# A nanobody against a DM2 domain from Iris pallida

A phenylalanine, set in a helix between a methionine and a lysine, was the most distinctive residue of the site examined here. It belonged to the target, a DM2 domain-containing protein from Iris pallida, and the binder was a 124-residue nanobody.

Target sequence: MYQYFLKFTCCCQTKGGSGGLSKVCSVLPELQAIVGEPTMARTQIVKQLWAYIRKNNLQDLANKRKIICSDELRLVFETNSTDMFKMNKLLAKHILPLERIKV

Starting nanobody: QVQLVESGGGLVQAGGSLRLSCAASERLDNMNSMGWFRQAPGKEREFVAAITEIAGIPDYADSVKGRFTISRDNNKNTISLQMNSLKPEDTAVYYCAAQDLYGDGDGDDYFDHWGQGTQVTVSS

Predicted complex (target, then binder):
Amino acid sequence: MYQYFLKFTCCCQTKGGSGGLSKVCSVLPELQAIVGEPTMARTQIVKQLWAYIRKNNLQDLANKRKIICSDELRLVFETNSTDMFKMNKLLAKHILPLERIKV
Amino acid sequence: QVQLVESGGGLVQAGGSLRLSCAASERLDNMNSMGWFRQAPGKEREFVAAITEIAGIPDYADSVKGRFTISRDNNKNTISLQMNSLKPEDTAVYYCAAQDLYGDGDGDDYFDHWGQGTQVTVSS
Repeated sequence: MYQYFLKFTCCCQTKGGSGGLSKVCSVLPELQAIVGEPTMARTQIVKQLWAYIRKNNLQDLANKRKIICSDELRLVFETNSTDMFKMNKLLAKHILPLERIKV
Repeated sequence: QVQLVESGGGLVQAGGSLRLSCAASERLDNMNSMGWFRQAPGKEREFVAAITEIAGIPDYADSVKGRFTISRDNNKNTISLQMNSLKPEDTAVYYCAAQDLYGDGDGDDYFDHWGQGTQVTVSS
């Protein structure tokens, strides 16, 4: 039996402290469908999210800051649309400590 | 933990130009977005321009489109706002703002870190 409880201080979820944005994190399945990998650093997750948004033309033509969610992205953001600056808050619950996903 | 320092504000006549700069204490690609907001006396703070740091996609308020240009220099950890064809209604305190990749700050819905502000005054 392995203790995953001691690993709640994930680089991706921890504020202040080390600021480990380059540390690899676990990606929940809904977000995996977008970014293509089960583990990824937070900076790479955001990069791949934007590649997905551009590839699928998800920015509203009249208001480029508005993101119109695809079916897959709606599973992550739990909304039909969001703002390109606010959407980062919606990612957080799909990014977990690396050790978490082995459970 | 990121600190933001604005510069470049001042007094300018209508039709003139100013360039604002904002220096960040951390690498820009550690941020999701950076941008500029402004607040005139007696008004609510309003969005001016922002840029996503990883994708480099800018956005502008309708009132400044075609006149203002946001840019970034990742080597110097700065963003800038080139303001052309300035109008008296552009008079405000301009704030640099940044959003962490976490997006879990206690500030406004969009941005977690704010500079002190720099005054821009456009005279008639």

All structures and changes in binding described here were predicted, and none was measured. Residues are numbered sequentially along each chain, not by an antibody scheme. Each trial made one or two swaps in the parent, the best design so far, and was judged against it.

## CDR2, CDR3 and the target's helices

Trial 1 made D104P and Y110N in CDR3, and the design ranked worse. The swaps removed a charge and an aromatic ring, but neither parent nor variant could be placed reliably on the target, so contacts offered no explanation.

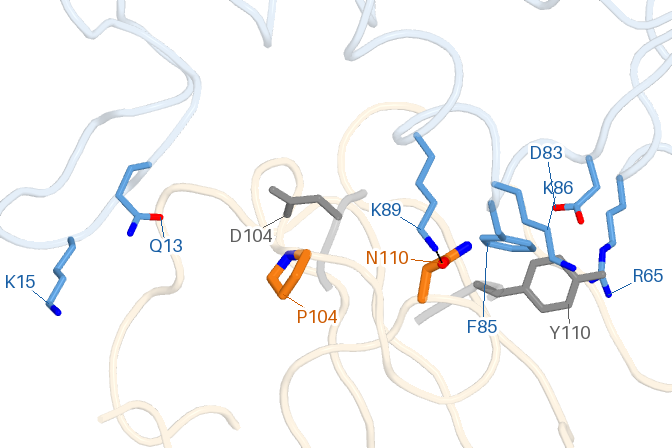
D104P and Y110N with target K15, F85 and K86; in close-ups, old side chains are gray, new ones orange and target residues blue. Dashes in these pictures mark polar contacts in a single prediction; the text follows the consensus of the predictions, so the two can differ.

Trial 2 put two charges into CDR2, T52D and A55K, and was predicted to impair binding. The binding mode remained uncertain.

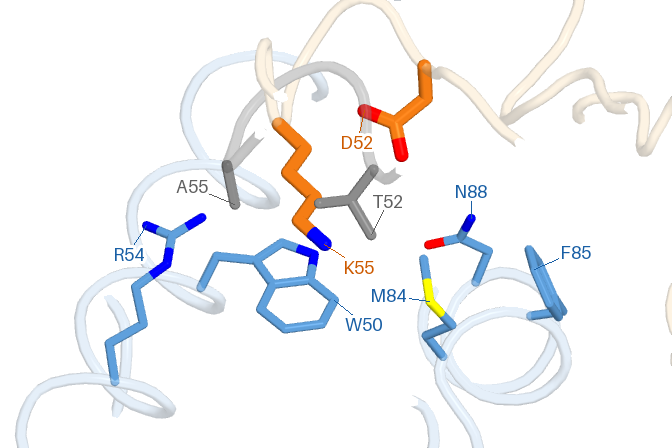
T52D and A55K with target W50, R54, M84 and F85.

Trial 3 enlarged another CDR2 side chain with A50V, which ranked worse, again without a trustworthy model of the complex.

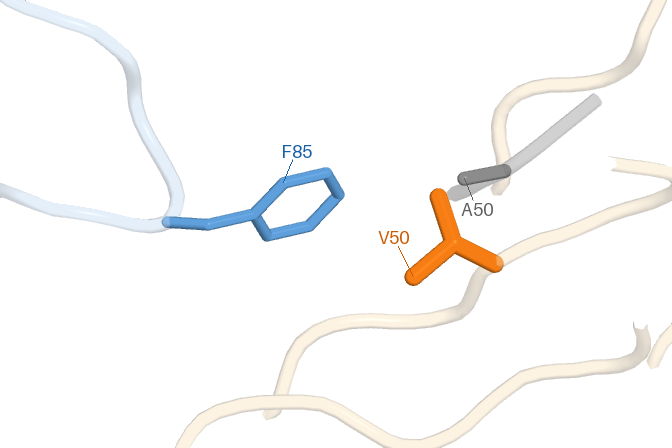
A50V with target F85.

Trial 4 combined A55V in CDR2 with L101I in CDR3, and predicted affinity increased. A credible complex emerged, with binder V55 against target K47 and W50, and binder I101 against target G20 and L21. Valine plausibly suited the tryptophan ring and the lysine's hydrocarbon stem, although the two swaps could not be credited separately. This design became the parent.

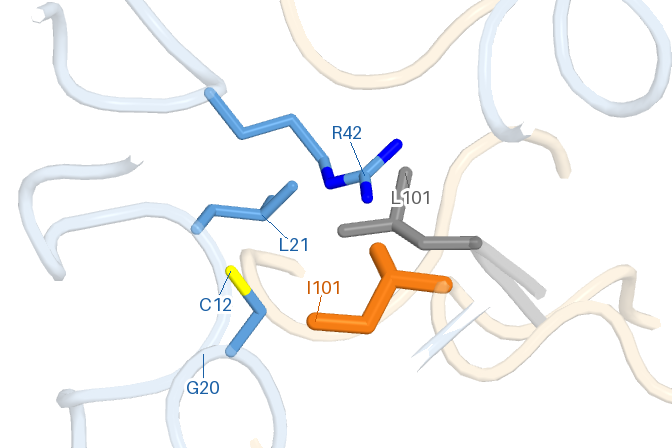
L101I with target G20, L21 and R42, the old binder laid onto the new pose.

Trial 5 made T52I and D59G in CDR2, a pair predicted to be advantageous. Binder T52 had met only target F85, whereas isoleucine also reached W50 and M84. Glycine gave up binder D59's salt bridge to target R65 and only grazed M84 and F85.

The nanobody also shifted. Its framework residue F47 settled against target R65 and F85, and its I101 left G20 and gained a backbone hydrogen bond to N88. Binder Q99 lost its contacts with target N88 and K89. Better nonpolar coverage may have outweighed the lost polar bonds, and both swaps were carried forward.

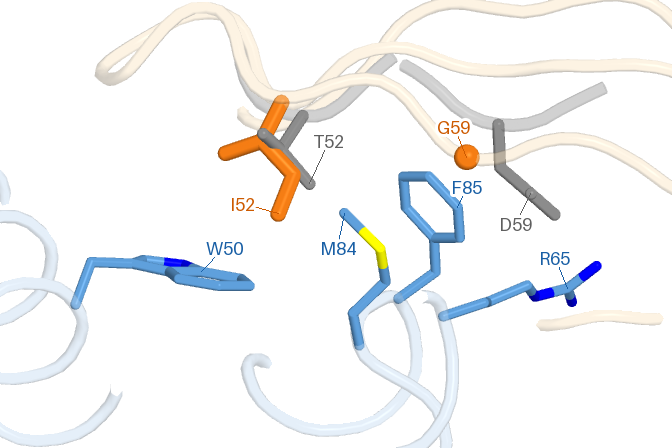
T52I and D59G with target W50, R65, M84 and F85.

## The surfaces near target N88 and V46

Trial 6 introduced G103N in CDR3 and was predicted to be tolerated, with no real gain. Glycine and asparagine alike only brushed target N88 and K89, so the added amide apparently found no partner. The parent was retained.

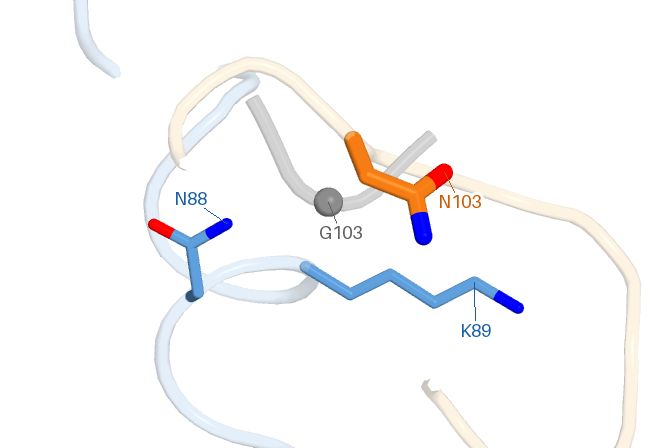
G103N with target N88 and K89.

Trial 7 paired I54L with P58Y in CDR2 and ranked far worse. Binder I54 had rested on target T43, V46 and K47, and leucine kept only T43 and V46. Tyrosine lost the proline's faint contact with target M84 and found no lasting replacement. Binder F47 left target R65, which formed a salt bridge with binder D109, while binder Q99 and Y110 gained contact with target F85. Removing the rigid proline might have disturbed the loop, but this trial could not separate the swaps.

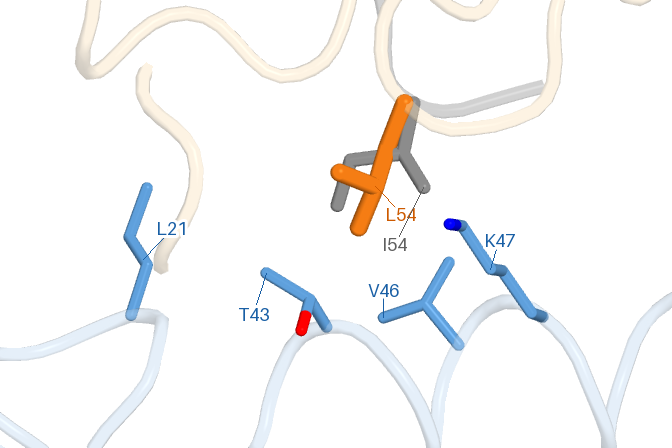
I54L with target L21, T43, V46 and K47.

Trial 8 tested I54F alone, and predicted affinity decreased. The ring kept target T43 and V46, lost K47 and reached L21, which binder Y102 now also touched. A bulky, flat side chain apparently fitted this helical surface less well than isoleucine.

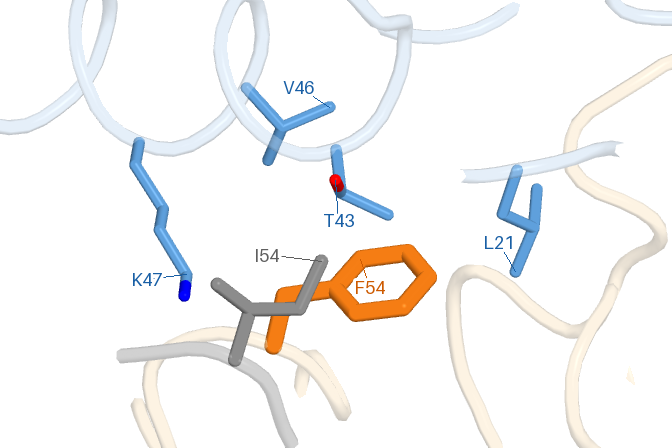
I54F with target L21, T43, V46 and K47.

## CDR1 and the neighboring loops

Trial 9 made N32Y in CDR1 and was predicted to improve binding. Asparagine had contacted only target N88. Tyrosine kept that contact, extended to V46 and F85, and hydrogen-bonded to the backbone of M84. Elsewhere, binder N30 gained target L21, and binder I101 gained T43 and V46. Tyrosine seemed well matched to the spot, offering a ring for the nonpolar side chains and a hydroxyl for the backbone. Y32 joined the parent.

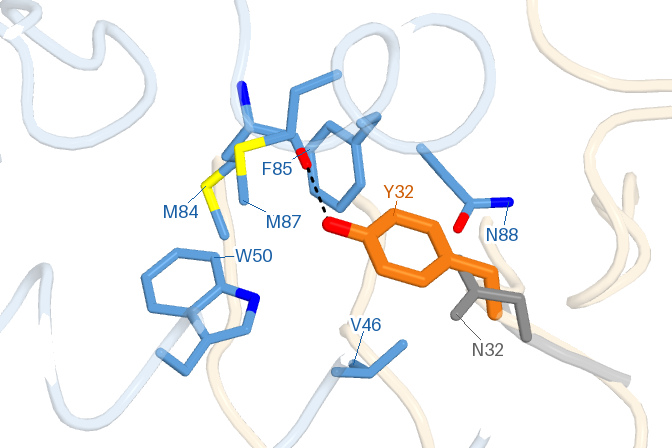
N32Y with target V46, M84, F85 and N88.

Trial 10, N30L in CDR1, left predicted affinity essentially unchanged. Leucine lay against target L21 as asparagine had, and binder D29 joined that contact. Greater hydrophobicity brought no evident reward here, and the swap was not kept.

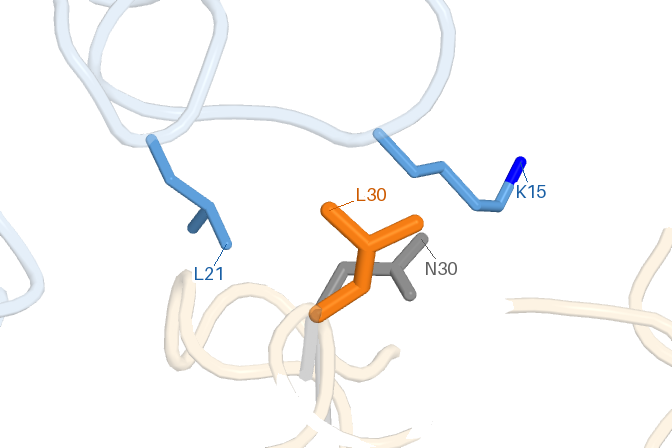
N30L with target K15 and L21.

Trial 11 combined Y32S in CDR1 with P58F in CDR2 and was predicted to be severely damaging. Serine hydrogen-bonded to target N88 but lost the tyrosine's contacts with V46, M84 and F85. Like tyrosine before it, phenylalanine at binder position 58 made no stable contact. Binder I57 lost target M84, and binder D100 lost its backbone bond to N88, although binder Y102 gained a bond to the backbone of target C11. Either swap could have contributed to the decline.

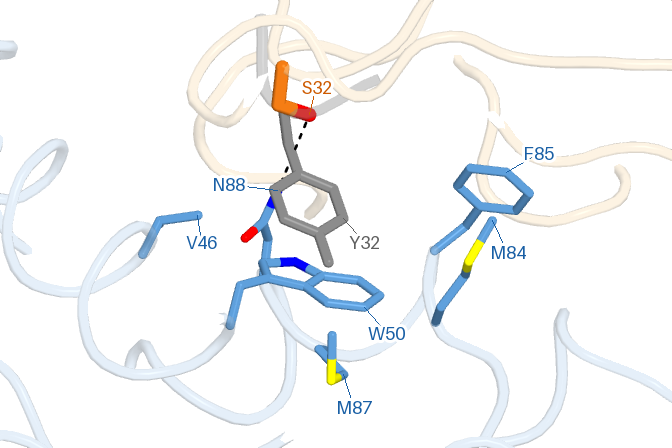
Y32S with target V46, M84, F85 and N88.

Trial 12 returned to CDR2 with I54Y, which ranked worse. Tyrosine retained target T43, V46 and K47 and added L21, while binder Y102 gained target C12 but lost its backbone hydrogen bond to R42. Since K47 stayed in contact, its loss could not account for both aromatic swaps at this position. Their shared bulk, reaching toward L21 and perhaps nudging CDR3, was a likelier cause.

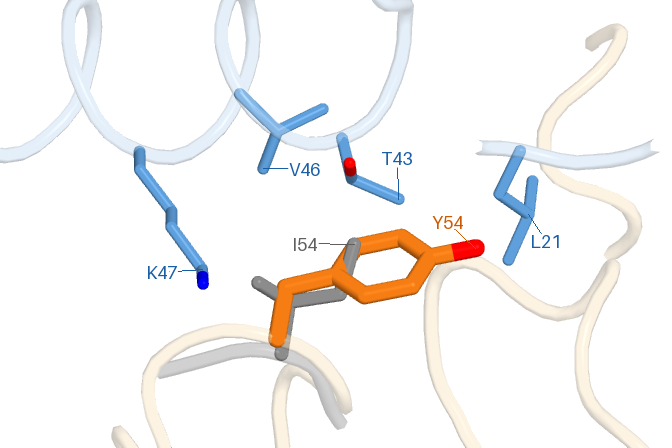
I54Y with target L21, T43, V46 and K47.

## The target's N-terminal loop and the patch around F85

Trial 13 made Y102Q and Y110P in CDR3 and ranked about level with the parent. Binder Y102 had spanned target Q13, T14, K15 and L21, with a backbone bond to R42. Glutamine kept only Q13 and bonded to the backbone of C12. Proline preserved binder Y110's contact with target K86 and added F85. Binder N30, I57 and D100 lost their links to target L21, M84 and N88, respectively. The contacts did not explain why so much loss cost so little, and the parent stood.

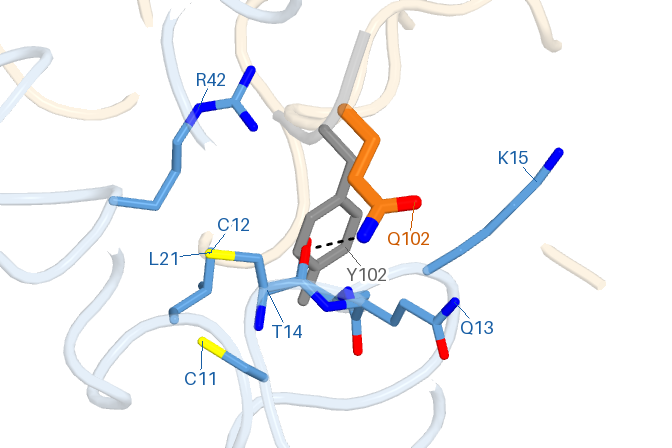
Y102Q with target C12, Q13, T14, K15, L21 and R42.

Trial 14 tried S33Q in CDR1, and predicted affinity decreased sharply. Glutamine touched target F85, as serine had, and also hydrogen-bonded to its backbone, but binder Q99 lost its own bond to that backbone. In CDR3, Y102 exchanged its backbone bond to target R42 for a packing contact, and G103 gained a backbone bond to target N88. The longer side chain probably crowded this spot and displaced an existing partner.

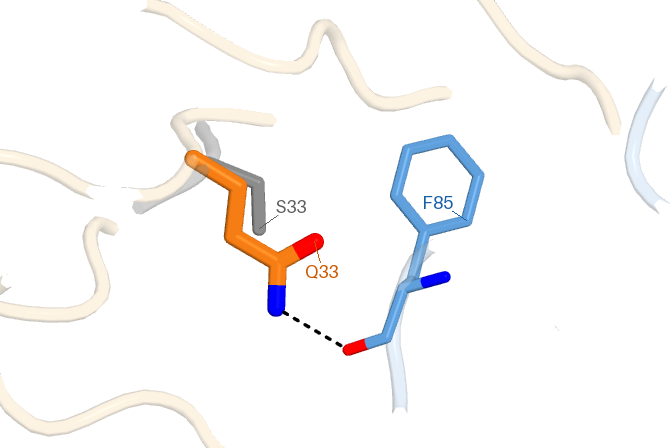
S33Q with target F85.

Trial 15 joined Y32D in CDR1 to D112E in CDR3 and was predicted to impair binding. Aspartate touched and hydrogen-bonded to target N88 but no longer reached V46, M84 or F85. Binder N30, D100 and I101 lost links to target L21, N88 and T43, respectively, while Y102 gained C12. Binder position 112 had no persistent target contact with either side chain, making the missing tyrosine the more probable cause.

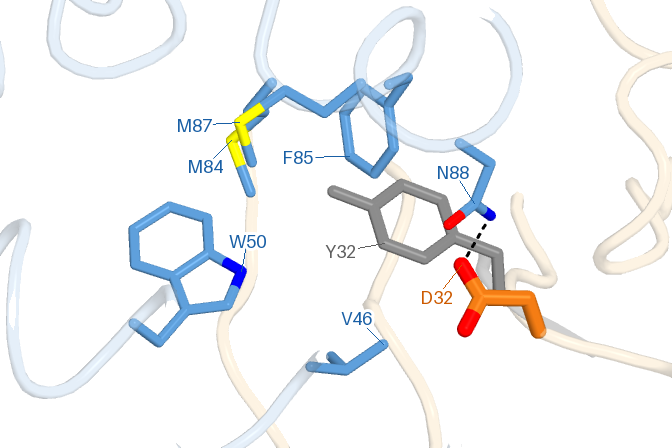
Y32D with target V46, M84, F85 and N88.

Trial 16 made I54L and I57F in CDR2, a pair predicted to be tolerated but no better than the parent. This time leucine kept target T43, V46 and K47. Phenylalanine retained binder I57's contacts with target W50 and R54 but lost M84. That leucine was acceptable here suggested, without proving, that P58Y had driven the decline in trial 7.

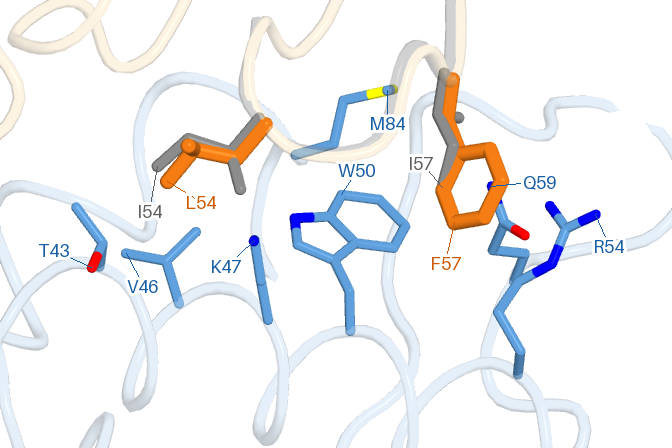
I54L and I57F with target T43, V46, K47, W50, R54 and M84.

## The interface as a whole

The best design came from trial 9 and carried N32Y, T52I, A55V, D59G and L101I. It ranked far better than the starting nanobody, and its interface was predicted with moderate confidence.

Final nanobody: QVQLVESGGGLVQAGGSLRLSCAASERLDNMYSMGWFRQAPGKEREFVAAIIEIVGIPGYADSVKGRFTISRDNNKNTISLQMNSLKPEDTAVYYCAAQDIYGDGDGDDYFDHWGQGTQVTVSS

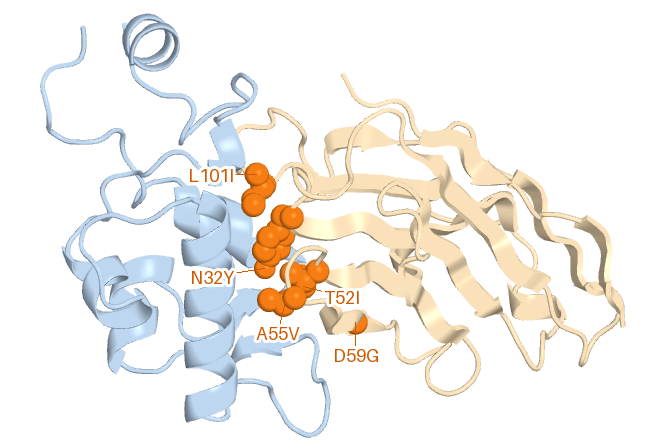
The final complex, with the target pale blue, the binder pale orange and side chains that differ from the start as orange spheres.

The predictions favored a close nonpolar fit around target F85, which was surrounded by binder Y32, S33, F47, A50, I52 and F111. Tyrosine at binder position 32 gave the clearest single gain, apparently by bridging target V46 and F85 while bonding to the M84 backbone. Beside it, position 33 did better with a small serine.

Along the target helix bearing T43, V46, K47 and W50, the models favored branched aliphatic side chains at binder positions 52, 54, 55 and 101, though most of these were chosen in paired swaps. Binder position 57 accepted isoleucine or phenylalanine against target W50 and R54. Hydrogen bonds from CDR3 to target R42, F85, N88 and K89 completed the fit, mostly through the binder's backbone.

The predictions argued against aromatic rings at binder position 54 and glutamine at 33. Less directly, they disfavored small polar replacements for Y32 and aromatic replacements for P58. An added contact or hydrogen bond was no guarantee of a better rank, especially when its neighbors lost theirs.